Biochemist: The target is a DUF1877 domain-containing protein from Streptomycetaceae: MSVDFFWRRVDGTVLDELSPTELRALVPGWSDDDFGPLYAAGAVLAVERNGYLMHVALMKAVGGAGPDLRAAQLPVFGGEERTAVEGDPDCDAEFGEMAVWVLRPDEVRTASAFLDAVGVDELVGTVDAVLAGEVASLGFATPWSEAWAGDLSADLRALKDYFAQAAAAGDAMVKVEAA

The starting minibinder is: MSEREKLEEELEEAEEEFEKALERFEKIAEIYEERAESGKKVSYKLRYFYRRSDLMLEYALLELIETYNKLYG

Here is the predicted structure of the unmutated complex.
């Protein structure tokens, strides 16, 4: 069982034209027929399990203060929240009120610049103990490990590359947490 | 807009984000603590959202403090 994250590149005008439910629907889940084609086209990024841990790692990189504090949040949980209406099949009203976050093109560029600067290849190693603590606090049966750290590092590299492509295209972003 | 007016706007936004994060944390924390204290099962999803809301509250507070210090420090 895991909480997974999905990103979809969109034209910025879409953010002002679509409702939260419509924005959510743009982002396919693992079992949707269009996931594969959109992923292959570079339109969608998906990360299994590690989205929360990526956010923790990025936030620890900035040390809790300074000009990069906002920028570090943008890749995963930052941006404008758009609440799905009650009754959305992907909405978990019992534990969460957020279904979707959005980033405008300038926020995508800011996030991309931060991901380029932070040194994602070395990041996980520098915050290893913090990540081990988070995994333990979440109660995973499998403990934090070198293999897991490698998977997280690969996910961070994918996130960086994806944001760089989106920024270069002038895209906005829709982000979904699937619990 | 002056630099001060821009910072005042940023502070208002940071205050709003902090209040939202606090409200979300309080909702989840009440459920989590009740179940944990009464010996009821605490699911993975509840532990996840509890940890996540706590973390988001921490960072919302740090952003609020940073913005406040820009304006008044």
């Amino acid at each position: 069982m895991s909480v997974d994250f999905f990103w979809r590149r969109v034209d910025g005008t879409v953010l002002d034209e679509l409702s939260p439910t419509e924005l959510r629907a743009l982002v396919p889940g693992w079992s949707d027929d269009d996931f594969g084609p959109l992923y292959a086209a570079g339109a969608v990024l998906a990360v299994e399990r590690n989205g929360y841990l990526m956010h923790v790692a990025l936030m620890k990189a900035v040390g809790g203060a300074g000009p990069d504090l906002r920028a570090a949040q943008l890749p995963v949980f930052g941006g404008e929240e758009r609440t799905a209406v009650e009754g959305d099949p992907d909405c978990d009203a019992e534990f969460g009120e957020m279904a979707v976050w959005v980033l405008r093109p300038d926020e995508v560029r800011t996030a991309s610049a931060f991901l380029d600067a932070v040194g994602v290849d070395e990041l996980v190693g520098t915050v290893d103990a913090v990540l081990a603590g988070e995994v333990a606090s979440l109660g995973f049966a499998t403990p934090w490990s070198e293999a897991w750290a490698g998977d997280l590092s690969a996910d961070l590299r994918a996130l960086k590359d994806y944001f760089a492509q989106a920024a270069a295209a002038g895209d906005a972003m829709v982000k979904v947490e699937a619990a | 807009m002056s630099e001060r007016e821009k910072l005042e706007e940023e502070l208002e936004e940071a205050e709003e984000e902090f209040e939202k994060a606090l409200e979300r944390f309080e909702k989840i924390a009440e459920i989590y603590e009740e179940r944990a204290e009464s010996g009821k099962k605490v699911s993975y999803k509840l532990r996840y959202f509890y940890r996540r809301s706590d973390l988001m509250l921490e960072y919302a507070l740090l952003e609020l403090i940073e913005t406040y210090n820009k304006l008044y420090g």

Structural biologist: The structures and effects here are all predictions, untested by experiment.

Biochemist: What does I31V, in the binder's first helix, do?

Structural biologist: Computed binding stays about level. Ile31 grazes the target's Glu94, and the smaller valine grazes its Phe95 instead. One marginal contact replaces another, and the starting design remains the incumbent.

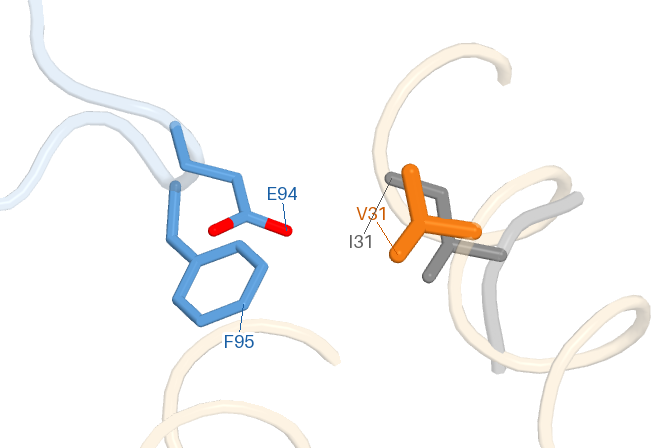
I31V beside target Glu94 and Phe95, with the old side chain in gray, the new one in orange and target residues in blue. Throughout, dashed lines are the polar contacts of just the one model drawn; the text counts only contacts that most of the models share.

Biochemist: And E66Y, in the second helix?

Structural biologist: The predicted effect is positive. Glu66 only brushes target Leu69, whereas tyrosine lies against the target's Ala65, Gly66 and Pro67, and binder Leu62 also gains Ala65. That loop of small residues probably suits a flat ring. This variant becomes the incumbent.

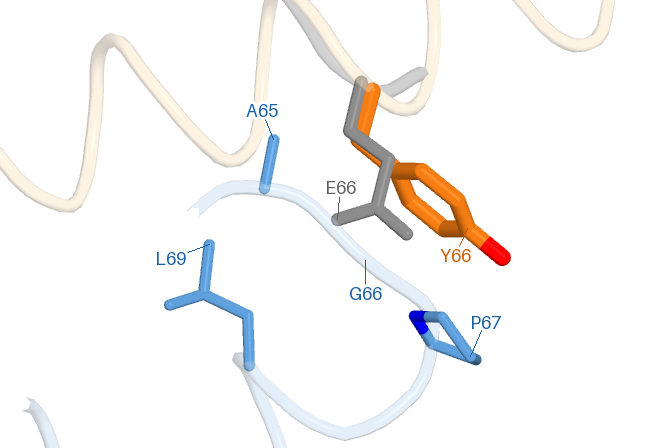
E66Y with target Ala65, Gly66, Pro67 and Leu69.

Biochemist: How about R47Y with E63N, on the same helix?

Structural biologist: The pair comes out behind in the prediction and is dropped. Where Arg47 skims target residues 137 to 139, tyrosine rests on Ser137 and Leu138 and hydrogen-bonds to the Ser137 backbone. But Glu63 sits against target Leu69 and Arg70, while asparagine scarcely reaches Leu69. Binder Tyr59 gains target Arg70 and Gln73, yet binder Tyr44, Phe49 and Arg51 each lose some packing. Neither mutation can be blamed alone.

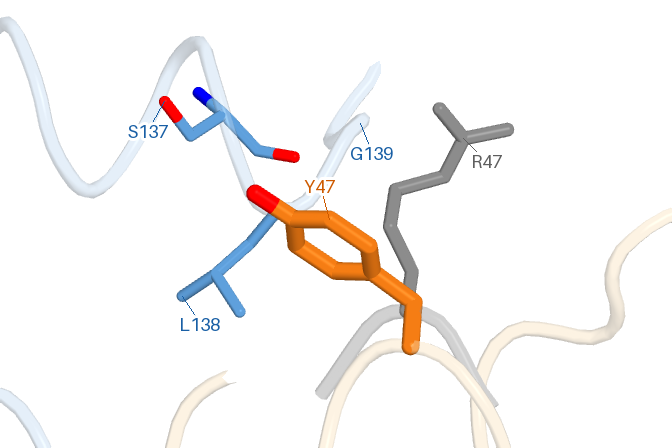
R47Y with target Ser137, Leu138 and Gly139.

Biochemist: What happens with R51I?

Structural biologist: The prediction hardly moves, so Arg51 stays. Arginine forms a salt bridge with target Glu134 and touches Leu138; isoleucine gives up the bridge but nestles against the target's Tyr52, Ser137 and Leu138. The added packing may offset the lost charge pair.

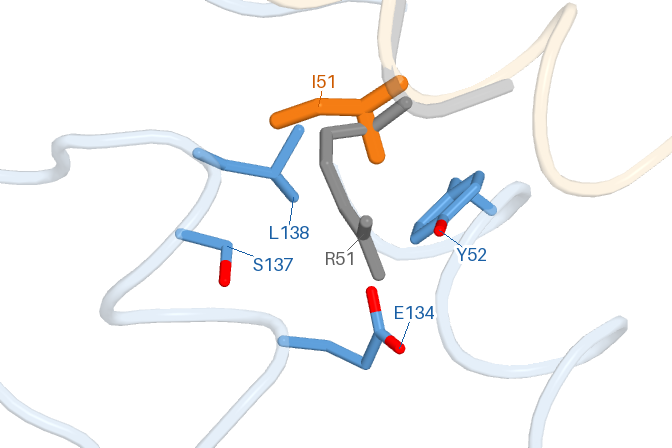
R51I with target Tyr52, Glu134, Ser137 and Leu138.

Biochemist: And Y44F together with R47N?

Structural biologist: The modelled interaction gets stronger, and both join the incumbent. Phe44 keeps tyrosine's contacts with target Met1 and Phe140 and adds Gly139. Asn47 replaces arginine's glancing touch with hydrogen bonds to the target backbone at Ser137 and Leu138, a natural job for a short amide. Binder Arg51 now bonds to the Ser137 backbone too but loses its salt bridge, and binder Met56 eases off target Phe77. The credit belongs to the pair, since neither mutation appears alone.

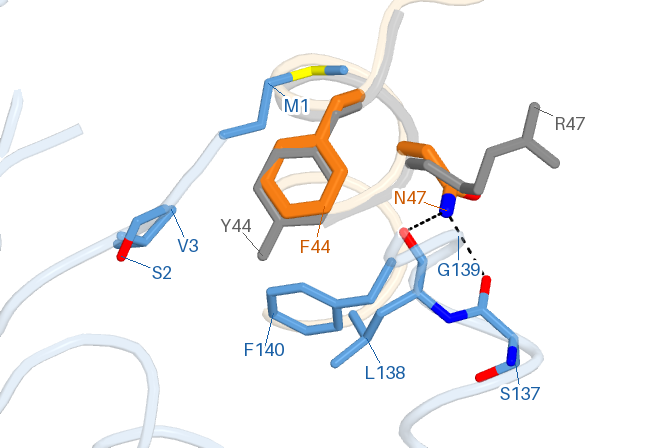
Y44F and R47N with target Met1, Ser137, Leu138, Gly139 and Phe140.

Biochemist: What about M56L, midway along that helix?

Structural biologist: It is computed to be roughly neutral. Methionine lightly touches target Phe77 and Trp101, while leucine settles against Phe77. That closer contact brings no clear benefit, and Met56 remains.

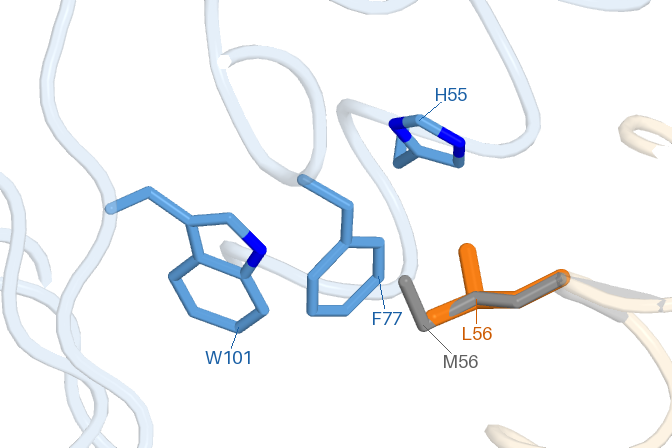
M56L with target His55, Phe77 and Trp101.

Biochemist: How does E63Y fare?

Structural biologist: Computed binding goes down sharply, so Glu63 is retained. Glutamate lies against target Leu69 and Arg70, and with tyrosine the binder cannot be placed reliably. The ring may be too bulky, or the negative charge near Arg70 may matter, but there are no trustworthy new contacts to judge by.

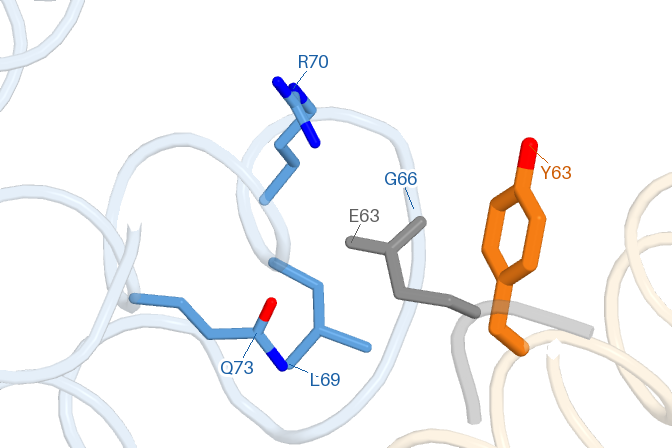
E63Y with target Gly66, Leu69, Arg70 and Gln73.

Biochemist: Back on the first helix, what does K27R do?

Structural biologist: Predicted binding is essentially unchanged, and the incumbent stands. Both side chains are positive, and neither makes lasting contact with the target.

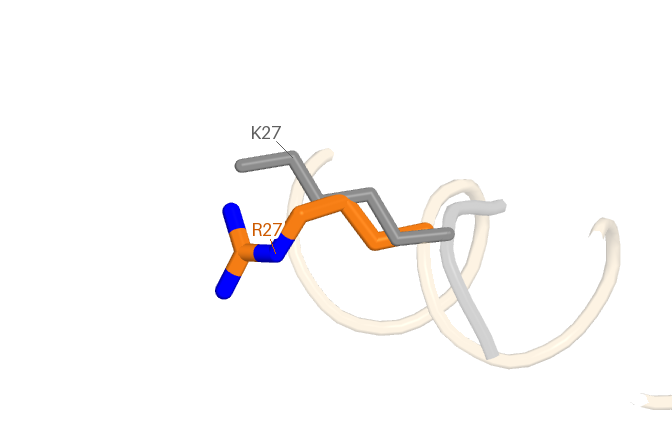
K27R, with no target residue near enough to draw.

Biochemist: And S53T, on the second?

Structural biologist: It ties with the incumbent in the prediction and is not kept. Neither serine nor threonine consistently reaches the target. The neighboring binder Arg52 loses its packing against target Glu177, though not the salt bridge.

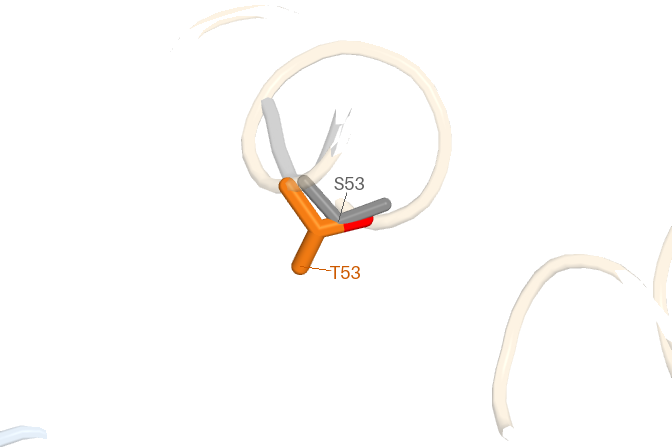
S53T, with no target residue within drawing range.

Biochemist: What is the effect of R52M?

Structural biologist: It is computed to be strongly unfavorable. Binder Arg52 lies among the target's aromatic Tyr52, Phe77 and Trp101 and forms a salt bridge with its Glu177. Methionine keeps only Tyr52 and Phe77. Binder Leu62 also loses target Ala65, and new packing by binder Phe44, Phe49 and Met56 does not compensate. The site seems to need a positive group that can pair with the acid beside those rings, and Arg52 stays.

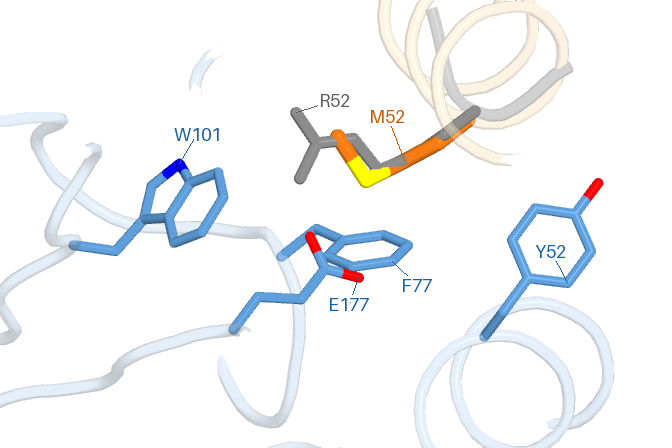
R52M with target Tyr52, Phe77, Trp101 and Glu177.

Biochemist: How about L46R, early in the second helix?

Structural biologist: The predicted effect is negative, so Leu46 is kept. Both side chains rest on target Phe95, and the variant even adds contacts, including a salt bridge from binder Lys45 to target Glu97. The contacts don't explain the decline, though a charge may be less welcome than leucine on this greasy spot.

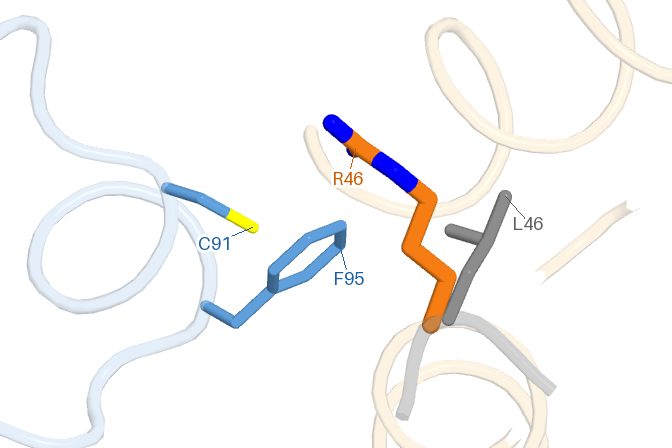
L46R with target Cys91 and Phe95.

Biochemist: And F49M combined with L55E?

Structural biologist: The modelled interaction gets weaker, and neither is carried forward. Position 49 trades target Ala179 for Phe95 and Met98. Glu55 touches target Tyr52 as leucine does, but brings its negative charge close to target Glu134, and binder Arg52 loses target Trp101. Repulsion is a plausible cause, although this variant cannot separate the mutations.

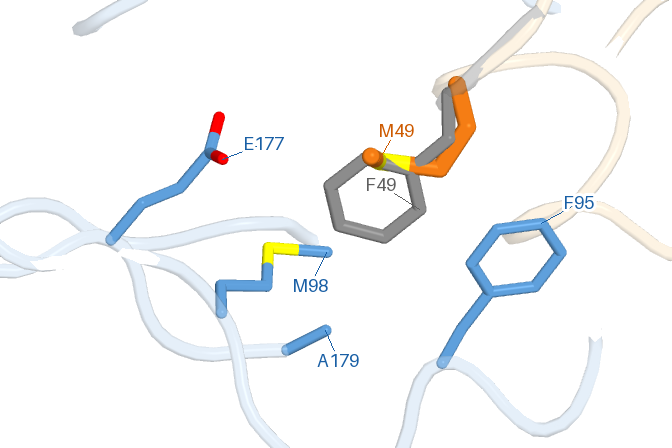
F49M with target Phe95, Met98, Glu177 and Ala179.

Biochemist: What comes of R52N with Y59F?

Structural biologist: This variant comes out far behind in the prediction and is discarded. In the incumbent, Arg52 has its salt bridge and aromatic neighbors, and Tyr59 leans on target Met59 and Leu69. No dependable arrangement emerges for the variant. Given R52M, I suspect the missing arginine, but Y59F may contribute.

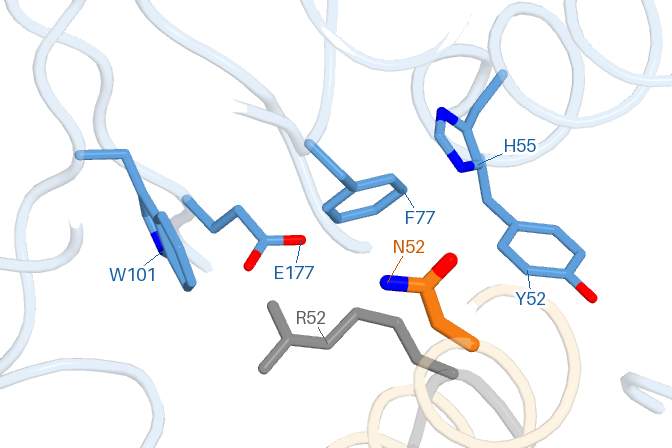
R52N with target Tyr52, His55, Phe77, Trp101 and Glu177.

Biochemist: And R52L by itself?

Structural biologist: Computed binding goes down steeply, leaving the incumbent in place. Like methionine, leucine holds target Tyr52 and Phe77 but misses Trp101 and Glu177. Binder Arg51 also loses its hydrogen bond to target Ser137. Hydrophobic packing apparently cannot replace arginine's reach and charge.

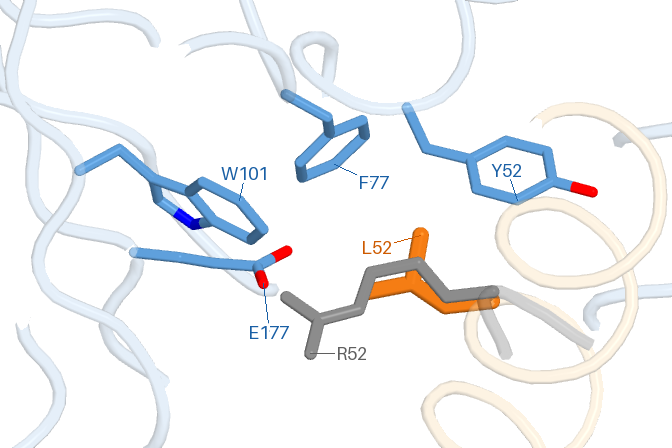
R52L with target Tyr52, Phe77, Trp101 and Glu177.

Biochemist: What does I31M do?

Structural biologist: It makes little predicted difference, so Ile31 stays. The longer methionine presses against target Glu94 and Phe95, which isoleucine only skims. Taken with valine, this suggests a position that tolerates hydrophobic residues of several sizes.

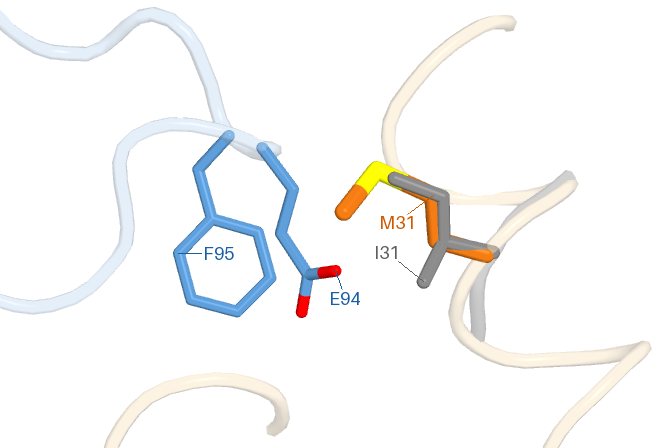
I31M with target Glu94 and Phe95.

Biochemist: How does F49L fare?

Structural biologist: Computed binding goes up, making this variant the incumbent. Phenylalanine contacts target Ala179, whereas leucine tucks against Phe95 and Met98. Binder Ile31 and Arg35 gain packing on target Phe95, and binder Lys45 on target Met98, although binder Tyr48 loses target Leu138. The smaller side chain may let this patch close more snugly. Methionine reaches the same partners, which hints that L55E is the liability in the earlier pair.

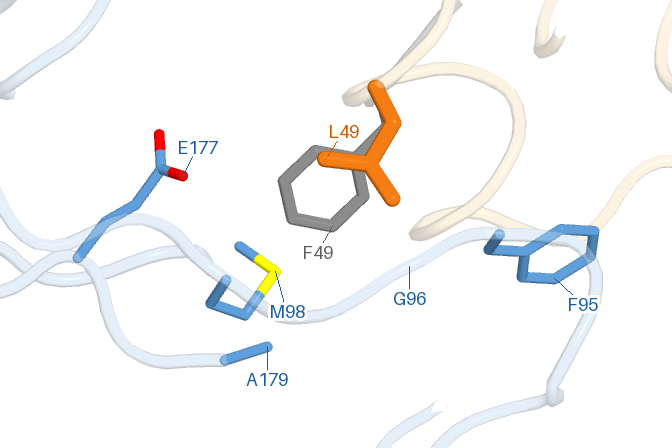
F49L with target Phe95, Gly96, Met98, Glu177 and Ala179.

Biochemist: Which design is best overall?

Structural biologist: The one carrying Y44F, R47N, F49L and E66Y, which comes out far ahead of the start in the prediction and has a confidently modelled interface: MSEREKLEEELEEAEEEFEKALERFEKIAEIYEERAESGKKVSFKLNYLYRRSDLMLEYALLELIYTYNKLYG

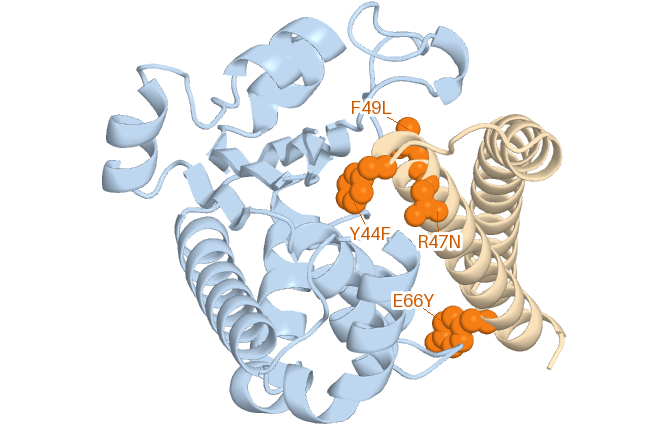
The final complex, with the target in pale blue, the binder in pale orange and side chains that differ from the start as orange spheres.

Biochemist: So what does this target want from a binder?

Structural biologist: The predictions favor an interface carried mainly by the second helix. The clearest preference is arginine at binder position 52, paired with target Glu177 among aromatic rings. Binder Tyr48 hydrogen-bonds to the same acid, though no variant probes it. They also favor leucine at 49 against target Phe95 and Met98, tyrosine at 66 on the target's Ala65 to Pro67 loop, and, as a pair, phenylalanine at 44 and asparagine at 47 along target residues 137 to 140.

The substitutions at binder positions 27, 31, 51, 53 and 56 change little, even when they add packing. The predictions argue against uncharged replacements at 52, tyrosine in place of Glu63, arginine in place of Leu46 and, less certainly, an acid at 55 near the target's Glu134.